An antibody Fv against a phage DUF5675 domain-containing protein

The target, a DUF5675 domain-containing protein from an uncultured Caudovirales phage, has this sequence: MMIEMIRDMSLSYCTLGRIIINGKTFFTIERPWIPDAQAIGGRKGVSCIPLGEYRLDRHNGEAFQKVWALVNPSLGVYHLPQDVPTLQKPFARTACLIHPANFAHELRGCIAPGKNRAQDGAKQWMVSRSRDAVNEIRTLIGSALDVRITITDFQQRKTNELRIP

The starting design is an antibody Fv: VH: EVQLVESGGGLVQPGGSLRLSCAASEFTFDDYNFSWVRQAPGKGLEWVSVIYVGDVTYYADSVKGRFTISRDNSKNTLYLQMNSLRAEDTGVYYCARAEVSIFFYWGQGTLVTVSS VL: DIQMTQSPSSLSASVGDRVTITCQASQDVVEKLNWYQQKPGKAPKLLIFDIDTLRTGVPSRFSASGSGTDFTFTISSLQPEDIATYYCHQSFKGLQTFGQGTRLEIK

This is the structural model for those sequences.
Amino acid sequence: MMIEMIRDMSLSYCTLGRIIINGKTFFTIERPWIPDAQAIGGRKGVSCIPLGEYRLDRHNGEAFQKVWALVNPSLGVYHLPQDVPTLQKPFARTACLIHPANFAHELRGCIAPGKNRAQDGAKQWMVSRSRDAVNEIRTLIGSALDVRITITDFQQRKTNELRIP
Amino acid sequence: EVQLVESGGGLVQPGGSLRLSCAASEFTFDDYNFSWVRQAPGKGLEWVSVIYVGDVTYYADSVKGRFTISRDNSKNTLYLQMNSLRAEDTGVYYCARAEVSIFFYWGQGTLVTVSS
Amino acid sequence: DIQMTQSPSSLSASVGDRVTITCQASQDVVEKLNWYQQKPGKAPKLLIFDIDTLRTGVPSRFSASGSGTDFTFTISSLQPEDIATYYCHQSFKGLQTFGQGTRLEIK
């Protein structure tokens, strides 16, 4: 199964996009892309993850159960801390999940899907009905094995290389 | 196991200042969001402040301009600087580690008493 | 600010009773509604988050439901160790708020 995610707007405080599964669209919010010369996966904790293709691993953690982690070690993105080679531990991204949330500042590199995209009273971008979106994504993925997601940005093709060190 | 231990509480006069500390252990401190939550004697819980990864902060209106939340990642320590203290600031102050904005782990609290 | 109104403020029940506590928000909390238990002299503990998700290790007698502005917390069969004060908590807006609490006692 191949899932498409498209980032369509980059702001100083967030990244807006959408996930497309079987013709069904879900809005997304992430952290902004913040590069780090020592970390191919972006600045730990405050950046979204790089564009590219990821494997989806099923994830059951304390806070989020029956969700998915995006994994691509060549982009510095791993599932669990124990999967990270010792020399990469200060720089690696781990537990970059698709999980419920509303605002970019609530995330540590994760992707928050939503059924709606809106601005709050302070004009900050958010997604809403995020729990519903995760439940529907869970139904659409079902028991599928070998699930992959491709993250692209349609502005990426024109200007993105100027932002990657 | 995740441990959060508050300290720095005590007796202080109105208008005084106090700095609370929350020492964290058994996890990667830099990766998490933290809040201070207080409880006046015999009263309910009141959220005070939050600091997110990347040091974005928010404050309850009752403390805004008087309190400052901060952290020192090299010391795995969260702080609450409390200035211009008032009698209504009296209570037990808890630090909490949040996932998103959900308080999964709490310290045992430190008592702050503001009285003449 | 989103105000959270809990009801009742106190409650007495017998062991084995079904206990229901309600929480009403002044505006939609966008599924960001959590429940905490606090025993006397102790720190609060998270029981339920995101409306109805049980924290790992919380007994199945605890449950919750609701949507929009109206939320319900239930203990299906009250046990002696459930003596505590219970709080709802909205965590949607940057300014977070708790309900005023419901003190639960055993008859």

Binder residues carry the prefix H: or L: for the heavy or light chain, and target residues carry none. Numbering is sequential along each chain and follows no antibody scheme. All structures and outcomes are computed, not measured, with each effect drawn from a comparison of modelled interfaces.

The site is built largely from loops, with short stretches of helix and strand. At the outset, CDR-H3 lies against Glu62, Ala63 and Phe64 and reaches Glu106 and Arg108. CDR-H2 meets Arg31, Gly45 and the helical His105 and Glu106. The light chain covers Asn102, Phe103, Met126, Ser128 and Arg131, and also reaches Glu62 and Ala63. Each trial makes one replacement in the working design, the best design up to that point.

In the H:p.Ser101Lys variant, the predicted bond with the target is much weaker than in the working design. The serine, in CDR-H3, only grazes Glu106. The lysine packs against that glutamate and forms a salt bridge with it, while L:Lys32 loses its hydrogen bond to Asn102. Since L:Lys32 already pairs with Glu106 in the starting design, a second long cation may crowd the spot. The serine stays.

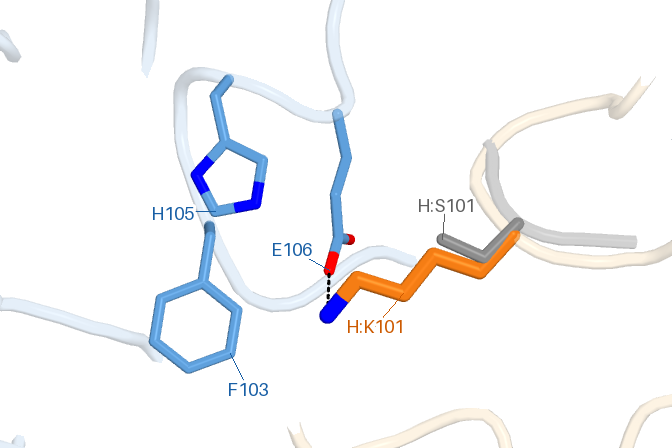
H:p.Ser101Lys beside Phe103, His105 and Glu106, with the old side chain in gray, the new one in orange and target residues in blue. In every panel, a dashed line is a polar contact in that particular model; the text goes by what most predictions agree on, which may be fewer bonds.

For the H:p.Phe104Gln variant, predicted affinity relative to the working design falls steeply. The phenylalanine of CDR-H3 rests against Glu62 and Ala63, whereas with glutamine the binder cannot be placed reliably on the target. A flexible, polar amide is probably a poor substitute for a broad ring that covers a methyl group and the carbon stem of a glutamate. The ring is retained.

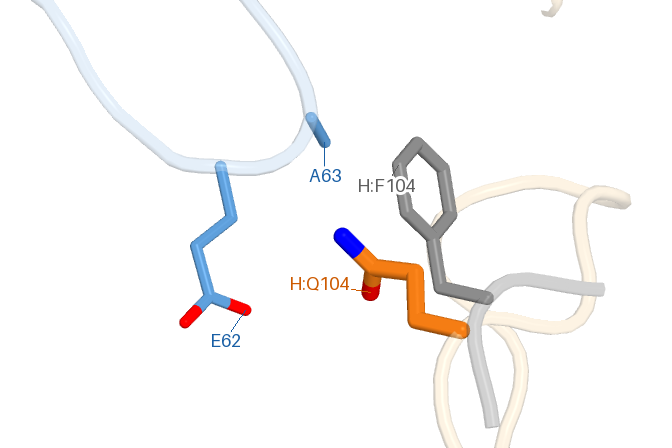
H:p.Phe104Gln with the target's Glu62 and Ala63.

Should the binder carry H:p.Tyr32Ile, its affinity is expected to hold roughly steady. Tyrosine and isoleucine alike merely brush Arg108 from CDR-H1, so the ring seems to contribute little. The hydrogen bond from L:Lys32 to Asn102 disappears here too, which suggests that its loss alone does not explain the first trial. The working design is unchanged.

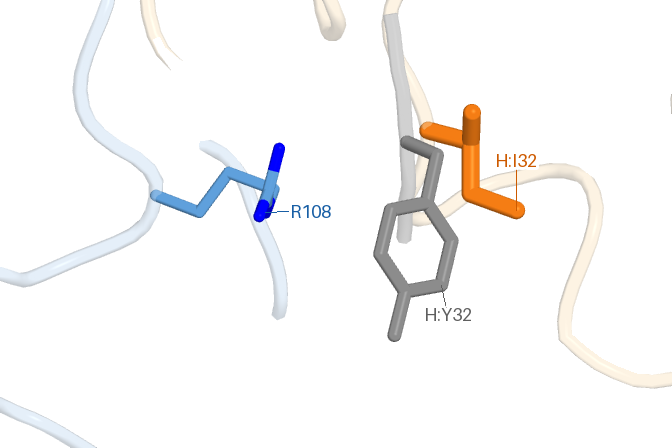
H:p.Tyr32Ile with the target's Arg108.

H:p.Val53Leu appears beneficial to predicted binding. In CDR-H2, both residues make a backbone hydrogen bond with Arg31 and lie against Gly45 and Arg108. With the same partners before and after, the contacts do not explain the gain. The longer leucine may fit more snugly between the glycine, which has no side chain, and the aliphatic part of the arginine. This variant becomes the working design.

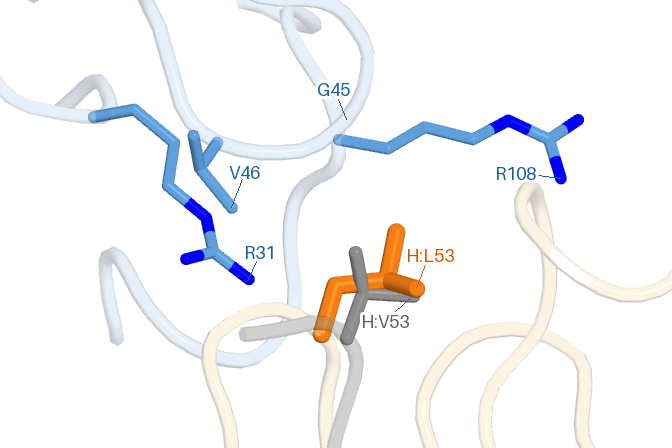
H:p.Val53Leu among Arg31, Gly45, Val46 and Arg108.

Between L:p.Glu31Arg and the working design, the predicted advantage in binding goes to the working design by a wide margin. The glutamate, in CDR-L1, lies along Arg131, though uncomfortably near the like charge of Asp132. Arginine keeps the packing but puts its own positive charge beside Arg131, and H:Tyr52 loses contact with Glu106. Repulsion from Arg131 seems to cost more than repulsion from Asp132, and the glutamate remains.

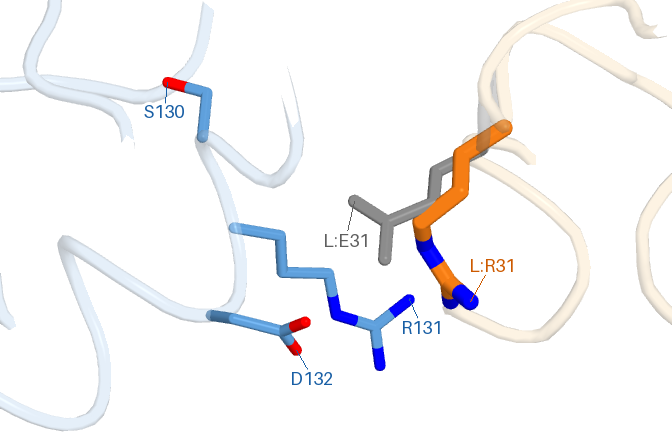
L:p.Glu31Arg beside Ser130, Arg131 and Asp132.

In the L:p.Lys32Leu variant, the modelled bond with the target is far weaker than in the working design. This CDR-L1 lysine donates a hydrogen bond to Asn102 and forms a salt bridge with Glu106. Leucine can do neither, and the variant yields no dependable model of the complex. A hydrocarbon here would plausibly leave those polar groups covered but unpartnered. The lysine is kept.

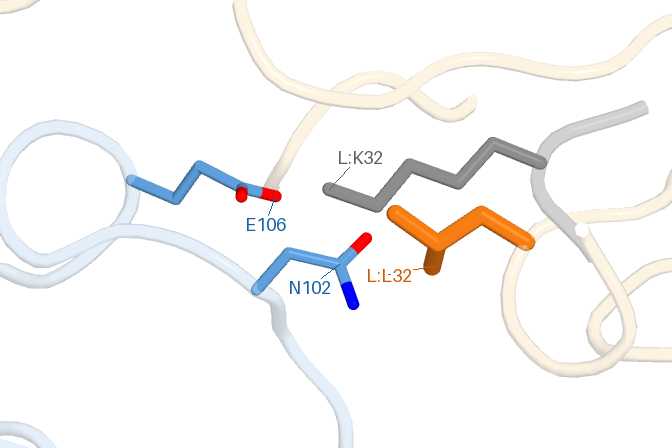
L:p.Lys32Leu with the target's Asn102 and Glu106.

For the H:p.Leu53Glu variant, computed affinity drops well below that of the working design. Glutamate preserves the backbone hydrogen bond with Arg31 and the packing against Gly45 and Arg108. It even adds a salt bridge to Arg108, as does H:Asp31, so the contacts alone would suggest a gain. One possible reason for the loss is that stripping water from a carboxylate costs more than the ion pair returns, a price neither valine nor leucine pays. Leucine stays in place.

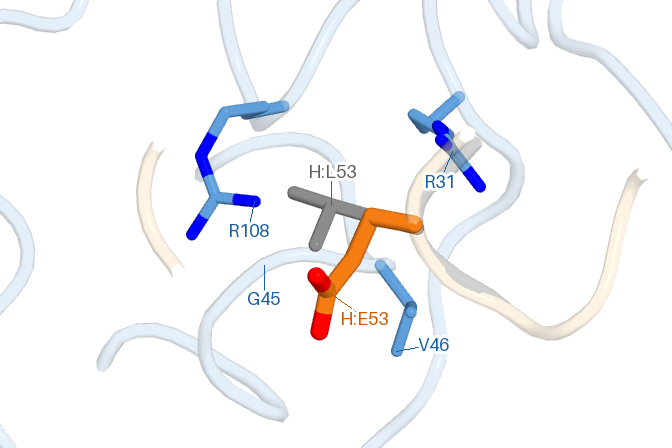
H:p.Leu53Glu among Arg31, Gly45, Val46 and Arg108.

Should the binder carry H:p.Asn33Lys, its affinity is predicted to fall sharply. The CDR-H1 asparagine makes only marginal contact with Glu106, and with lysine no trustworthy binding geometry emerges. That leaves the cause uncertain, but there may be too little room for a long, charged side chain. As at H:Ser101, a nearby acid does not guarantee that lysine will suit, and the replacement is dropped.

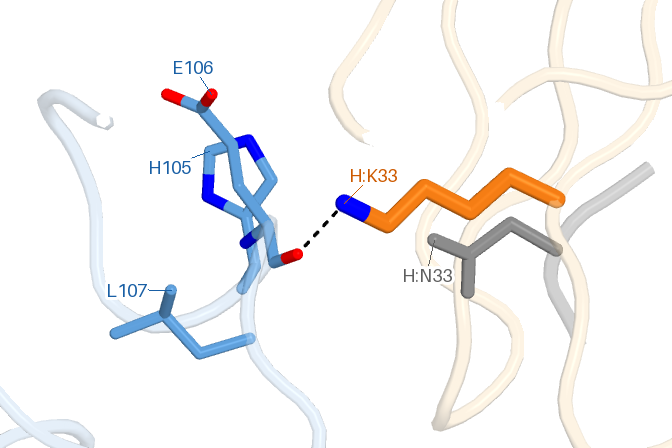
H:p.Asn33Lys near His105, Glu106 and Leu107.

H:p.Val100Thr appears largely inconsequential for predicted binding. Threonine has nearly the shape of valine, with a hydroxyl in place of one methyl group, and it nestles against Phe64 and Glu106 just as valine does. This CDR-H3 position seems to accept some polarity when the shape is preserved. The working design keeps valine.

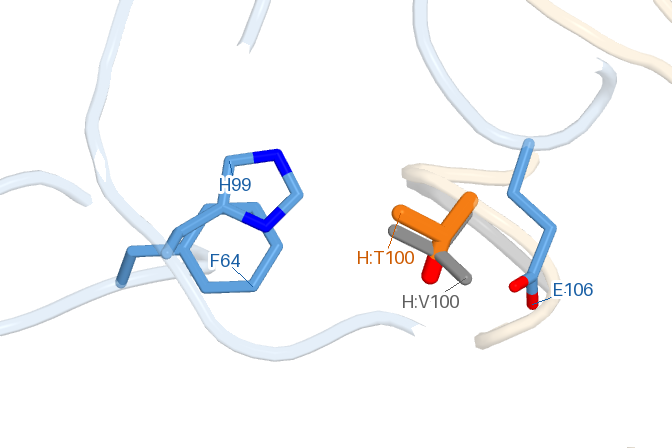
H:p.Val100Thr with Phe64, His99 and Glu106.

Setting H:p.Tyr52Phe against the working design gives a near tie in predicted binding. With or without its hydroxyl, this CDR-H2 ring leans on His105 and Glu106. The contact therefore seems to come from the aromatic surface, with little help from the hydroxyl. Tyrosine is retained.

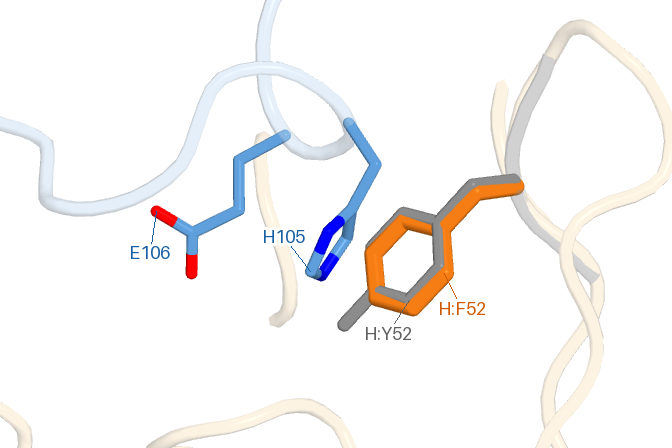
H:p.Tyr52Phe against His105 and Glu106.

In the L:p.Lys93Gly variant, the predicted bond with the target is stronger than in the working design. The lysine of CDR-L3 packs against Phe103, while glycine comes only lightly into contact with Phe103, His105 and Glu106. The gain is thus hard to assign to any new interaction. Removing a bulky cation may relieve crowding, or the freer glycine backbone may let the loop settle against the helix. The glycine is carried forward.

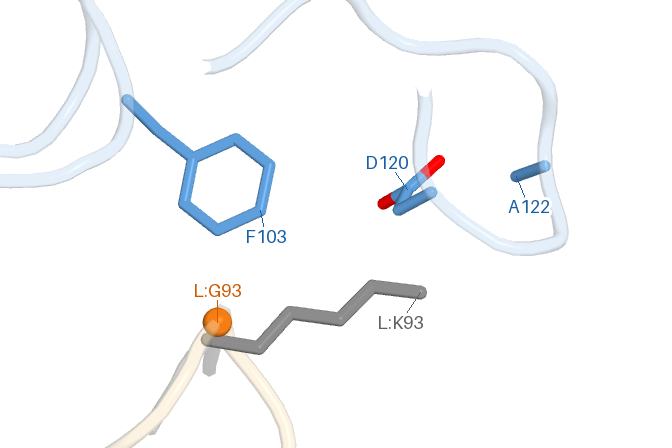
L:p.Lys93Gly near Phe103, Asp120 and Ala122.

For the H:p.Glu99Tyr variant, predicted affinity relative to the working design falls. By this stage the CDR-H3 glutamate packs against Ala63, without the salt bridge to Arg108 seen at the start. Tyrosine extends the packing to Phe64, H:Asp31 gains a salt bridge to Arg108, and L:Lys32 recovers its hydrogen bond to Asn102. These additions do not account for a decline. The ring may be too bulky, or negative charge near Arg108 may be useful even without direct pairing. Glutamate remains.

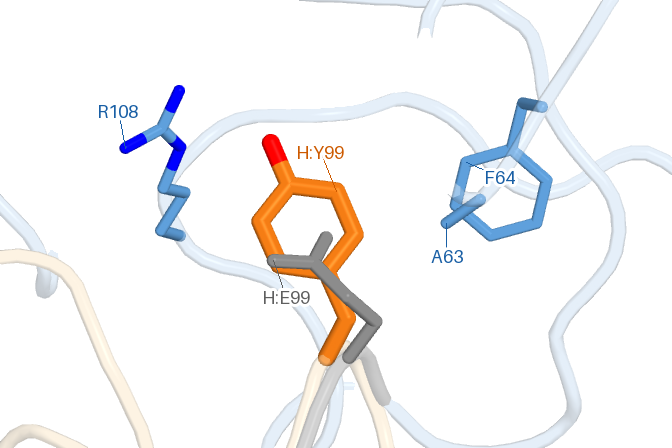
H:p.Glu99Tyr with Ala63, Phe64 and Arg108.

Should the binder carry L:p.Val30Glu, its affinity is expected to rise. From CDR-L1, valine reaches only Ser128. The longer glutamate lies against Asn102, Met126 and Ser128, and accepts a hydrogen bond from the backbone of Arg129. Elsewhere, L:Glu31 gives up a hydrogen bond to the backbone of Arg131, and L:Thr56 gives up one to Gln65. The wider packing and a backbone partner for the carboxylate apparently outweigh those losses, and the replacement enters the working design.

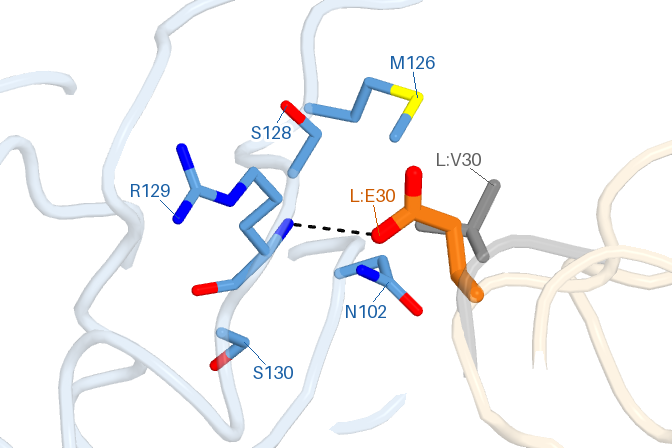
L:p.Val30Glu among Asn102, Met126, Ser128, Arg129 and Ser130.

L:p.Thr56His appears to make little difference to modelled binding. The CDR-L2 threonine now only skims Gln65, and histidine finds no consistent partner on the target. The position seems to lie at the rim of the interface, where little is at stake. Threonine stays.

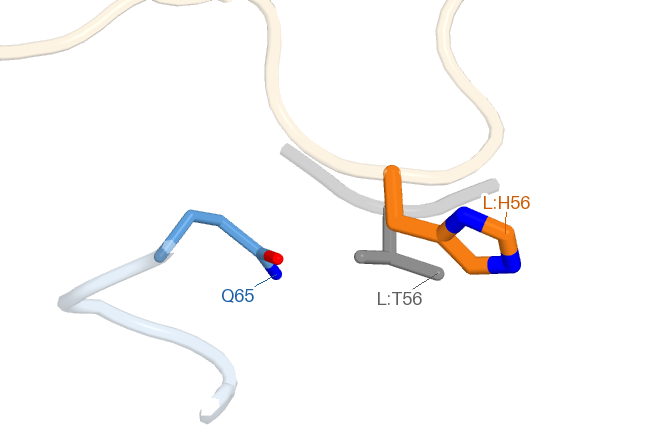
L:p.Thr56His near the target's Gln65.

H:p.Val56Ile and the working design come out about even in predicted binding. Both branched side chains sit against His105 from CDR-H2, and the extra carbon of isoleucine reaches no new partner. Valine seems large enough for this contact and is kept.

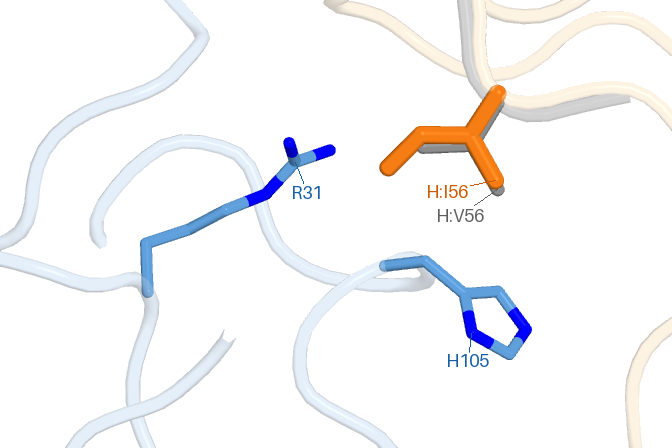
H:p.Val56Ile with Arg31 and His105.

In the L:p.Gly94Arg variant, the computed bond with the target is about as strong as in the working design. The CDR-L3 glycine has only a glancing contact with His105, whereas arginine stretches out to form a salt bridge with Asp120 and pack against Gln124. An ion pair at the edge of a site competes with water and restrains a flexible side chain, which may cancel its benefit. The replacement is not adopted.

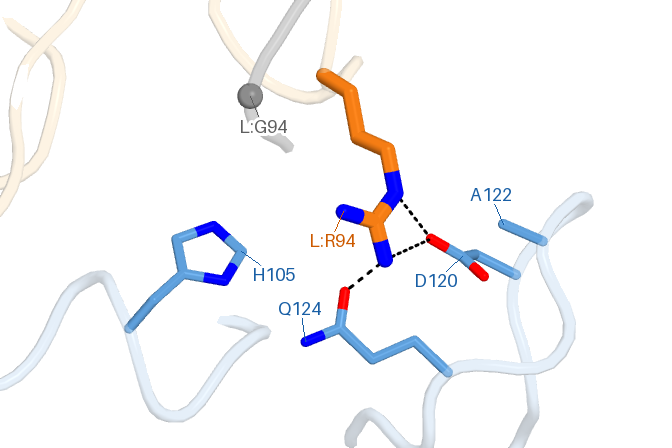
L:p.Gly94Arg with His105, Asp120, Ala122 and Gln124.

The best design overall carries H:p.Val53Leu + L:p.Lys93Gly + L:p.Val30Glu. Its interface is modelled with confidence, and it is predicted to bind much more strongly than the starting design.

Its sequence is: VH: EVQLVESGGGLVQPGGSLRLSCAASEFTFDDYNFSWVRQAPGKGLEWVSVIYLGDVTYYADSVKGRFTISRDNSKNTLYLQMNSLRAEDTGVYYCARAEVSIFFYWGQGTLVTVSS VL: DIQMTQSPSSLSASVGDRVTITCQASQDVEEKLNWYQQKPGKAPKLLIFDIDTLRTGVPSRFSASGSGTDFTFTISSLQPEDIATYYCHQSFGGLQTFGQGTRLEIK

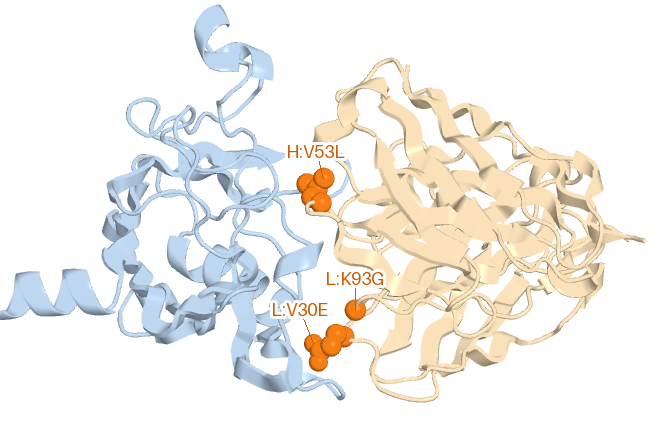
The final complex, with the target in pale blue, the binder in pale orange and the side chains that differ from the start as orange spheres.

Against this target, the predictions favor close packing by uncharged side chains across much of the site. They point to an aromatic ring at H:104 over Glu62 and Ala63, leucine at H:53 against Gly45 and Arg108, and glycine at L:93 near Phe103. Tyrosine or phenylalanine serves at H:52, valine or isoleucine at H:56, and valine or threonine at H:100. H:Tyr58 on His105, L:Phe49 on Ala63, and L:Phe92 on Asn102, Phe103 and Met126 add further packing, though none is tested by replacement.

Charge is favored at particular places: glutamate at L:30 by the Arg129 backbone, at L:31 beside Arg131, and at H:99. Lysine is strongly preferred to leucine at L:32, although its early contacts are not evident in the final model. The untested L:Asp50 and L:Asp52 engage Arg131, while L:Arg55 and H:Tyr105 hold Glu62.

The predictions disfavor lysine at H:33 or H:101, arginine at L:31, glutamate at H:53, glutamine at H:104 and tyrosine at H:99. Replacements tried at the fringe positions H:32, L:56 and L:94 change little. An added salt bridge is not in itself a sign of better predicted binding here, and the fit of a side chain to its surroundings seems to matter more.